# Side-chain changes in a minibinder against a YubB ferredoxin-like protein

A tryptophan, with a second one a helical turn away, lends its broad aromatic face to the binding site on the target, a bacterial YubB ferredoxin-like domain-containing protein. The binder is a helical miniprotein of 68 residues. All structures and outcomes here are computed predictions, untested by experiment.

Target sequence: MIGCYDFCGHYEWTFGWMERVGGHELVRNYWNEAINHDSQRHARDLIRAEGIPGMLKYWGHTLAEESPDLGFNISYREDVFRIDFHDCPSRGFLLRNGIKHYSDYCDHCMGWTGPMLGEAGYVIDHEHNHQGQCWWEMRPAGAKGGHAAPGSVAGDKDVRLRADWPRDPAALDRYHKANDPDAKTP

Starting binder, the first running best: MSEEERREERRKKIMYREFKVLFRLADRIGISIDEIMKYVGAYPLYSDEFRELIREYYEEYKRELRRR

Predicted complex (target, then binder):
């Protein structure tokens, strides 16, 4: 039986082994070939076709499915898309289950999103604490300010808090309602 | 087929595609299926049934190579 979180455990175990037998380059090749170009290829196509609205369609849906307690927040405008993870559904799962074999598990997110977004004309910046909290920030390639300092998202620079950024609560609400038909999810 | 069974089948297809990439990369550096099973196949949360499935994935991967 293979559940959604079996990938999290499999990745944790396999990345460490791959680094030992073939070095970090083997691990990066795996992230790119298996995740970027295979299991997540439709994200690239959607983002290439639609840009930041495509990012919202993709991650608004997948994160709503994977984090029913809404351990994340999405903020965006025409030149930036940002996810703040307060309780990552992937690393949080590993922590809750005591799976701690590969300390750099969170680096795989850059390992597949970096190349994928680059193929779609974007760059990603990212910071994580290995305890299930992180942020991702995507901007068009060549845009100034695409490299936010670690831990710098606060006040008027946090797009979640900008009153002038049109948030589409109906899009996120549609995703949440479609993925929680019972409304009894704790 | 239930919704849960449909999701499980989708996950199996994705996992097989990712194992094919793992096998291809391992072949490039000369690592045998026995070494893969010694380390990757030893993941504590895998069932014995799933360990057998990984070997079946490898045999299918090898059959695909011969057809090419």
């Amino acid at each position: 039986m293979i559940g959604c979180y079996d990938f999290c455990g499999h990745y944790e175990w396999t990345f460490g082994w791959m680094e030992r037998v073939g070095g970090h380059e083997l691990v990066r090749n795996y992230w790119n070939e298996a995740i970027n170009h295979d299991s997540q290829r439709h994200a690239r196509d959607l983002i290439r076709a639609e840009g930041i609205p495509g990012m919202l369609k993709y991650w608004g849906h997948t994160l709503a499915e994977e984090s029913p307690d809404l351990g994340f927040n999405i903020s965006y405008r025409e030149d930036v898309f940002r996810i703040d993870f307060h309780d990552c559904p992937s690393r949080g799962f590993l922590l809750r289950n005591g799976i701690k074999h590969y300390s750099d598990y969170c680096d795989h997110c850059m390992g597949w999103t970096g190349p994928m977004l680059g193929e779609a004309g974007y760059v990603i910046d990212h910071e994580h604490n290995h305890q299930g909290q992180c942020w991702w920030e995507m901007r068009p390639a060549g845009a100034k300010g695409g490299h936010a300092a670690p831990g710098s998202v606060a006040g008027d620079k946090d797009v979640r808090l900008r009153a002038d950024w049109p948030r589409d609560p109906a899009a996120l609400d549609r995703y949440h309602k479609a993925n929680d038909p019972d409304a009894k999810t704790p | 087929m239930s919704e849960e069974e449909r999701r499980e089948e989708r996950r199996k297809k994705i996992m097989y595609r990712e194992f094919k990439v793992l096998f291809r990369l391992a072949d490039r550096i000369g690592i045998s299926i026995d070494e893969i099973m010694k380390y990757v196949g030893a993941y504590p949360l895998y069932s014995d049934e799933f360990r057998e499935l990984i070997r079946e994935y490898y045999e299918e991967y090898k059959r695909e190579l011969r057809r090419r």

The binder's first helix runs from the target's N-terminal Met1 and Ile2, past Phe7 and His10, to Leu26 and Tyr30. Its second helix and the following loop lie over the target's tryptophans, Trp13 and Trp17.

## Arg17Glu, Ile29Phe and Tyr39Asp

Together, Arg17Glu, Ile29Phe and Tyr39Asp probably make no difference to predicted binding. In the first helix, binder position 17 trades a salt bridge with target Asp38 for a like-charge approach, and position 29 shifts from target Val21 to Leu26. In the second, position 39 moves from target Trp17 to Trp13. New hydrogen bonds elsewhere may offset the lost bridge. The changes are not kept.

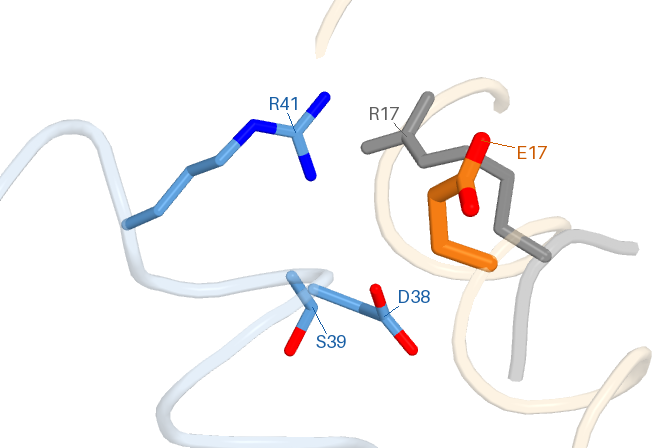
Arg17Glu near target Asp38, Ser39 and Arg41, with the old side chain gray, the new one orange and target residues blue. Only one of the repeated predictions is pictured each time, with dashes for its possible hydrogen bonds; the text counts only contacts that most of the models share.

## Met15Gln

The Met15Gln variant is predicted to bind the target worse and is discarded. Met15, in the binder's first helix, nestles among target Ile2, Asp6, Phe7 and His10. The variant cannot be placed reliably, but a polar amide plausibly suits this partly nonpolar pocket less well than methionine does.

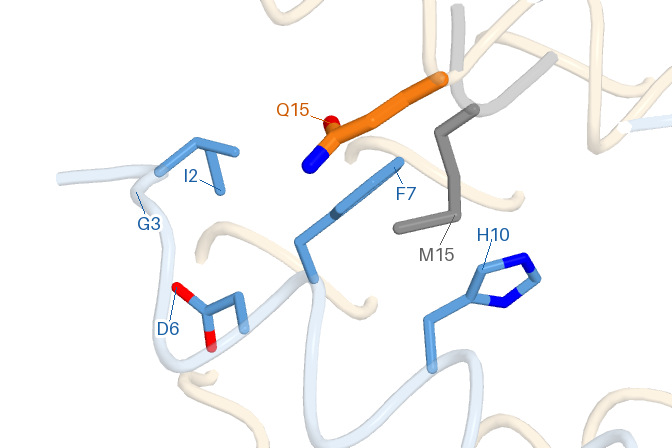
Met15Gln with target Ile2, Gly3, Asp6, Phe7 and His10.

## Arg11His

If Arg11His is introduced, binding is expected to stay about the same. Arg11, in the binder's first helix, rests against target Ile2 and Gly3. Histidine keeps these contacts, reaches Phe7 and hydrogen-bonds to the Ile2 backbone, without evident net benefit. The starting design remains the running best.

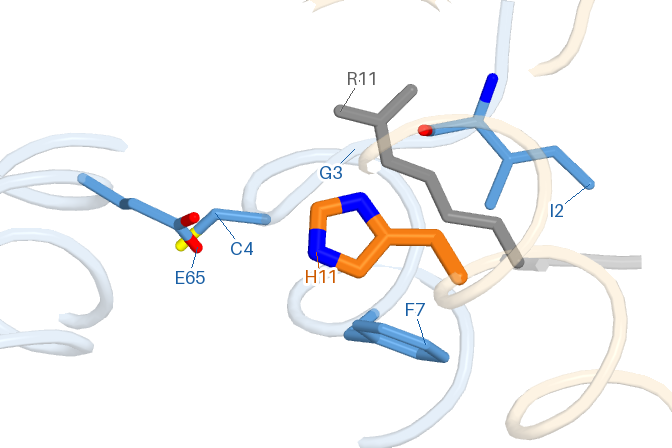
Arg11His with target Ile2, Gly3, Cys4, Phe7 and Glu65.

## Arg17Asn, Pro44Glu and Phe50Glu

With Arg17Asn, Pro44Glu and Phe50Glu, we see much looser predicted binding, and none is kept. Beforehand, binder Arg17 pairs with target Asp38, the loop residue Pro44 grazes target Trp13, and third-helix Phe50 covers target Ile2. No dependable arrangement emerges afterward. A charge beside Ile2 could be costly, as could losing the loop's rigid proline, but the effects cannot be separated.

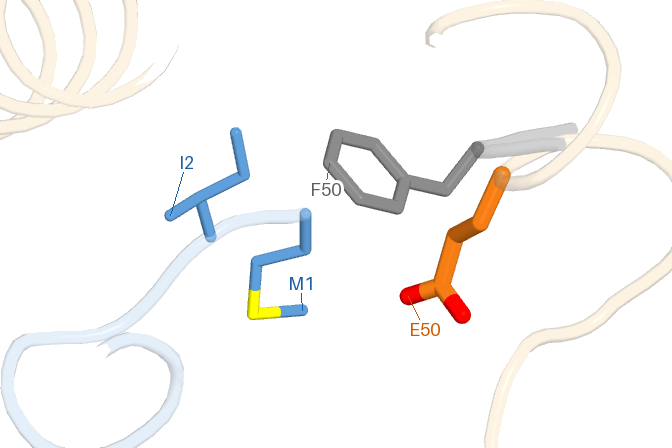
Phe50Glu near target Met1 and Ile2, with the variant laid onto the earlier design's pose.

## Glu18Leu, Arg28Val and Tyr43Ala

Glu18Leu, Arg28Val and Tyr43Ala together probably leave modelled binding unchanged. Glu18, midway along the binder's first helix, hydrogen-bonds to target Tyr11 and Ser39. Leucine loses those bonds but lies against both residues, Phe7 and His10, so nonpolar contact may compensate. Binder position 28 has no lasting contact either way, and Ala43 gives up the tyrosine's hold on target Gly9 and Trp13. The running best stands.

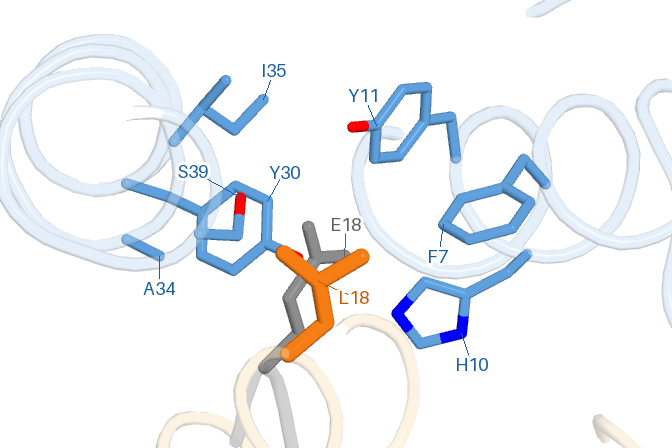
Glu18Leu amid target residues including Phe7, His10, Tyr11 and Ser39.

## Arg28Lys and Ile31Leu

The variant with Arg28Lys and Ile31Leu is computed to bind worse and is dropped. Binder Arg28 has no stable target partner, whereas Ile31, in the loop after the first helix, touches target Trp17 and Val21. Altered branching might spoil that fit, though the variant's placement is too uncertain to tell and neither change is tested alone.

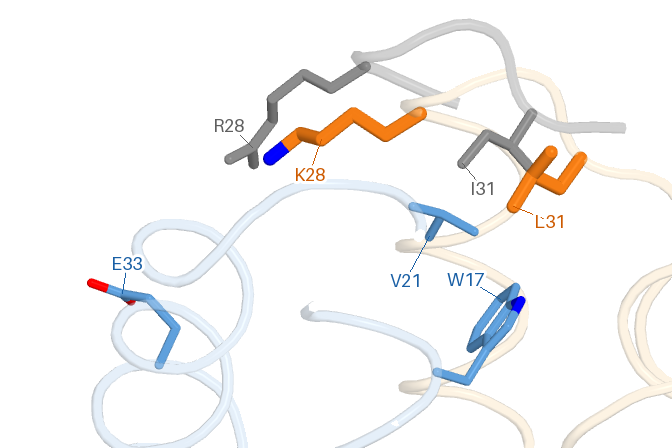
Ile31Leu and Arg28Lys with target Trp17, Val21 and Glu33.

## Arg11Tyr

If Arg11Tyr is introduced, binding is predicted to improve. The binder's new tyrosine retains arginine's contacts with target Ile2 and Gly3 and extends to Cys4 and Phe7. Histidine also reaches Phe7 without benefit, so the gain may come from the larger, less polar ring covering the patch more fully. This design becomes the running best.

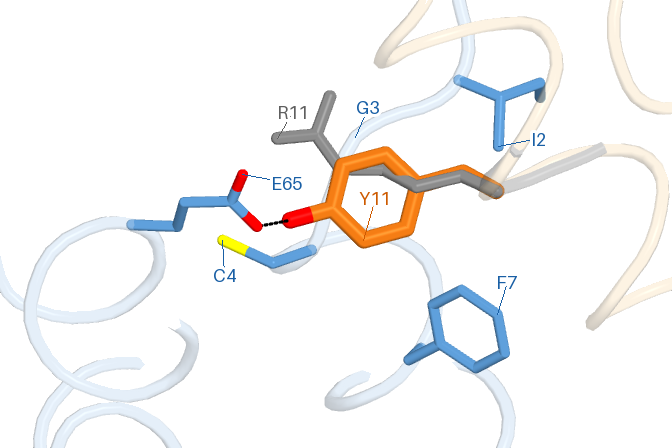
Arg11Tyr with target Ile2, Gly3, Cys4, Phe7 and Glu65, the old binder laid onto the new pose.

## Arg10Lys and Arg17Lys

Introducing Arg10Lys and Arg17Lys gives looser modelled binding, and both first-helix arginines are retained. Binder Lys10 preserves the salt bridge to target Glu65, while Lys17 touches target Asp38 but no longer bridges to it. That loss is an incomplete explanation, since the design containing Arg17Glu tolerates it. Arginine's broader hydrogen-bonding group may also matter at position 10.

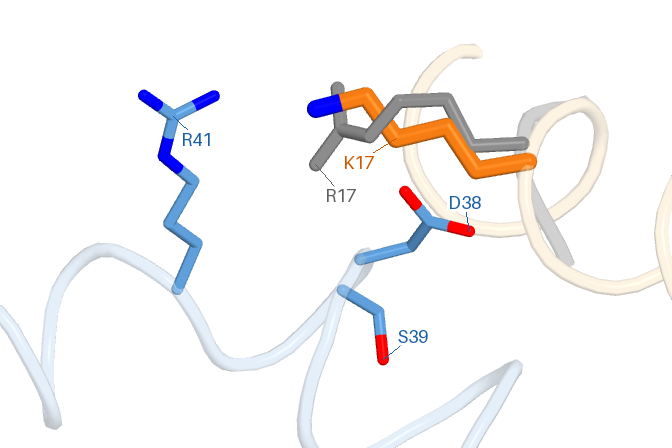
Arg17Lys with target Asp38, Ser39 and Arg41.

## Ile14Leu

Ile14Leu probably impairs predicted binding and is not carried forward. Either side chain at this first-helix position sits against target Phe7 and Ser39, so the contacts do not explain the decline. Isoleucine's shape may simply fit more closely.

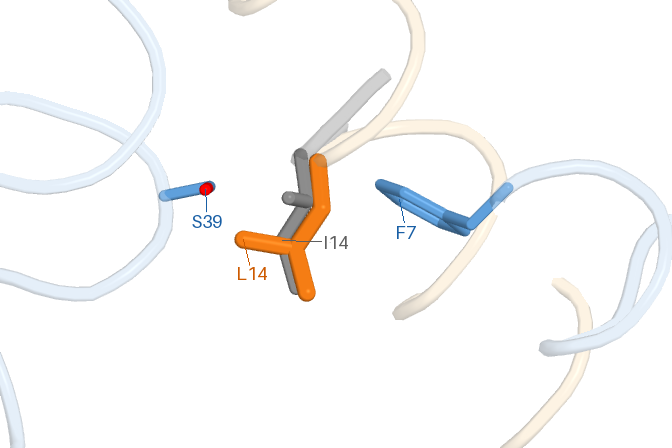
Ile14Leu with target Phe7 and Ser39.

## Tyr39Glu

The Tyr39Glu variant is expected to bind about as well as the running best, which stays in place. Like the tyrosine, binder Glu39 lies against target Trp13 and Trp17. It gains a salt bridge to target Arg20 but loses a backbone hydrogen bond with Trp13, apparently an even trade.

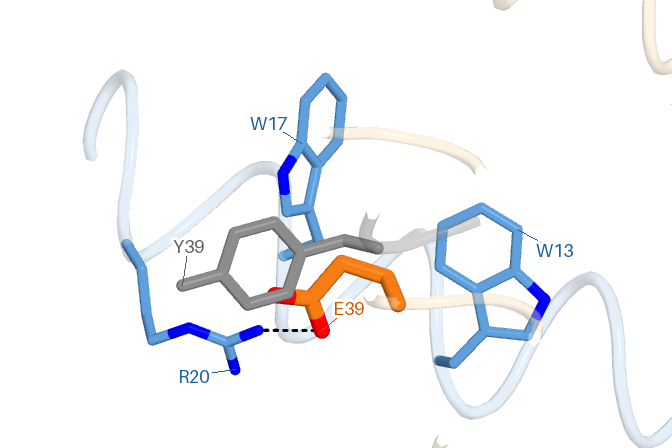
Tyr39Glu with target Trp13, Trp17 and Arg20.

## Glu8Ser, Tyr39Glu and Tyr43Asp

If Glu8Ser, Tyr39Glu and Tyr43Asp are introduced, computed binding stays about the same. Ser8, in the binder's first helix, keeps glutamate's contact with target Met1 and its hydrogen bond to the Ile2 backbone. Binder Glu39 again pairs with target Arg20, while Asp43 leaves target Gly9 and only brushes Trp13. As with alanine, the ring at position 43 seems dispensable. The set is not adopted.

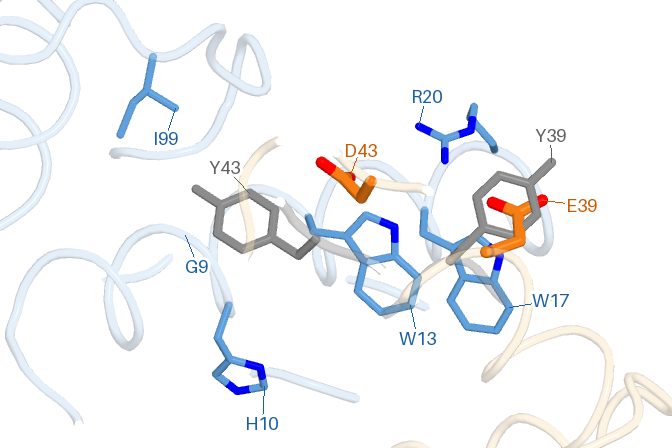
Tyr39Glu and Tyr43Asp amid target residues including Gly9, Trp13, Trp17 and Arg20.

## Glu8Ser, Phe19Tyr and Phe50Leu

With Glu8Ser, Phe19Tyr and Phe50Leu, we see tighter predicted binding, and all three enter the running best. Binder Ser8 preserves the bond to the target's Ile2 backbone. First-helix Tyr19 adds a hydrogen bond to the ring's existing contact with target His10, and binder Leu50 meets target Asp6 as well as Ile2. Ser8 also appears in a neutral design, making the other two likelier contributors, but neither is isolated.

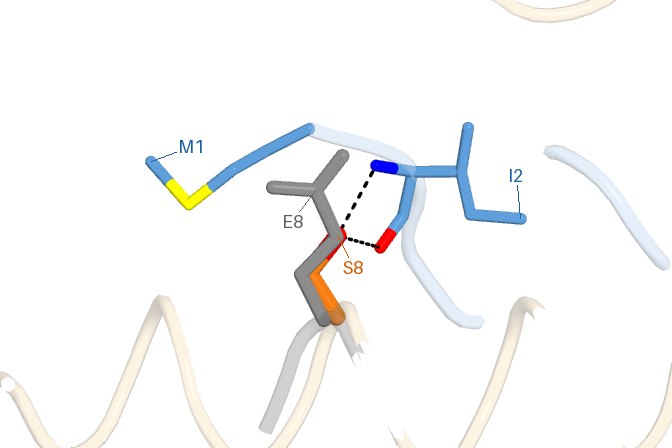
Glu8Ser with target Met1 and Ile2.

## Leu25Arg

Leu25Arg is predicted to impair binding severely and is rejected. Leu25, late in the binder's first helix, leans on target Leu26 and Tyr30. Arginine keeps Leu26, exchanges Tyr30 for Asn29 and forms a salt bridge with Glu33, while binder Met15 loses target His10. The charge pair seemingly cannot repay the disturbed hydrophobic packing.

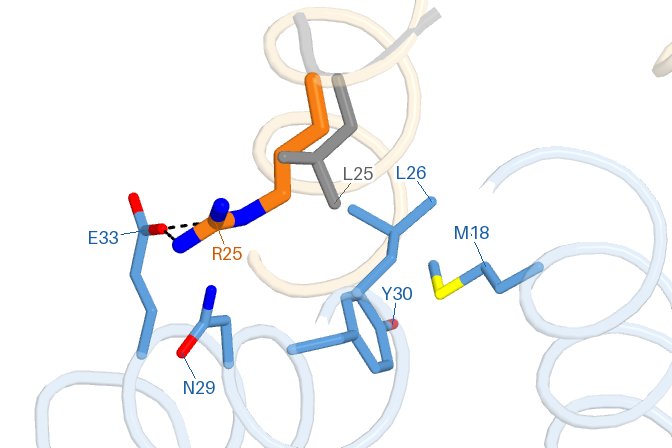
Leu25Arg with target Met18, Leu26, Asn29, Tyr30 and Glu33.

## Glu5Trp, Glu18Tyr and Leu50Asn

The variant with Glu5Trp, Glu18Tyr and Leu50Asn is modelled to bind far worse and is set aside. Binder position 5 goes from skimming target Met1 to resting on Ile2, and nearby Ser8 loses its hold on both. Binder Tyr18 forfeits glutamate's hydrogen bonds to target Tyr11, Tyr30 and Ser39, and Asn50 releases target Ile2 and Asp6. Since leucine is tolerated at position 18, tyrosine's bulk or the disruption around Ile2 may matter more than glutamate's lost bonds.

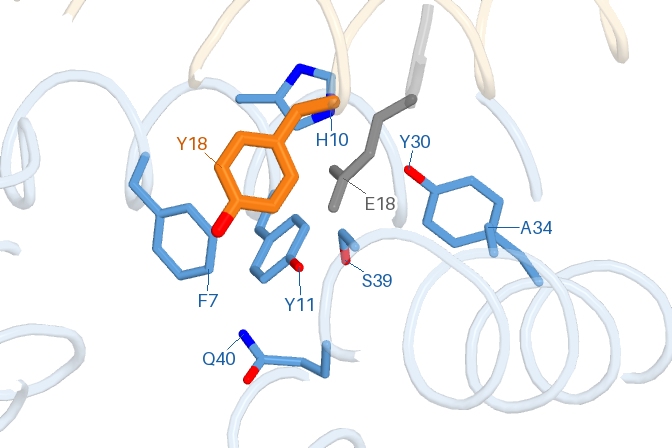
Glu18Tyr amid target residues including Phe7, Tyr11, Tyr30 and Ser39.

## Glu3Arg and Tyr39Glu

If Glu3Arg and Tyr39Glu are introduced, binding is expected to improve greatly, and both are kept. Glu3, near the binder's N-terminus, sits close to the like-charged target Glu65. Arginine instead hydrogen-bonds to that residue's backbone and lies against it and Pro68, while binder Arg6 and Arg10 gain salt bridges to target Glu65 and Glu66, respectively. Binder Glu39 leaves target Trp17, hydrogen-bonds to Trp13 and pairs with Arg20. Tyr39Glu alone is neutral in an earlier background, so the charge reversal is the likelier driver, although the two may cooperate.

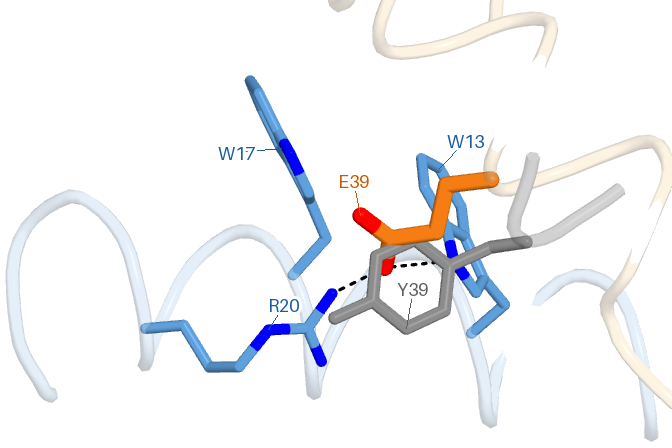
Tyr39Glu beside target Trp13, Trp17 and Arg20.

## The resulting binder

The overall best design carries Glu3Arg, Glu8Ser, Arg11Tyr, Phe19Tyr, Tyr39Glu and Phe50Leu. Its interface is confidently modelled, and it is predicted to bind far better than the starting design.

Final sequence: MSREERRSERYKKIMYREYKVLFRLADRIGISIDEIMKEVGAYPLYSDELRELIREYYEEYKRELRRR

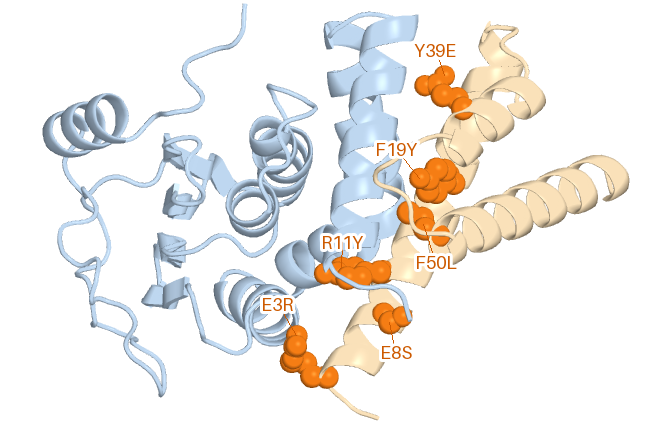
The final complex, with the target pale blue, the binder pale orange and side chains that differ from the start as orange spheres.

## What this target wants from a binder

The predictions favor an interface carried by the binder's first helix, with tyrosine at 11, isoleucine at 14 and methionine at 15 around target Phe7, and leucine at 25 against target Leu26. They also favor arginines at binder positions 3, 6 and 10, facing the acidic target pair Glu65 and Glu66. On the evidence of combined changes, binder position 19 suits a tyrosine that bonds to target His10, and position 50 a hydrophobic side chain over target Ile2.

Binder positions 8, 39 and 43 appear more permissive, and position 18 accepts glutamate or leucine. The predictions disfavor polar replacements at 15 and 25 and, less certainly, polar residues at 50 or a bulky ring at 18. Even conservative swaps deserve caution: leucine for isoleucine and lysine for arginine occur only in designs with weaker predicted binding.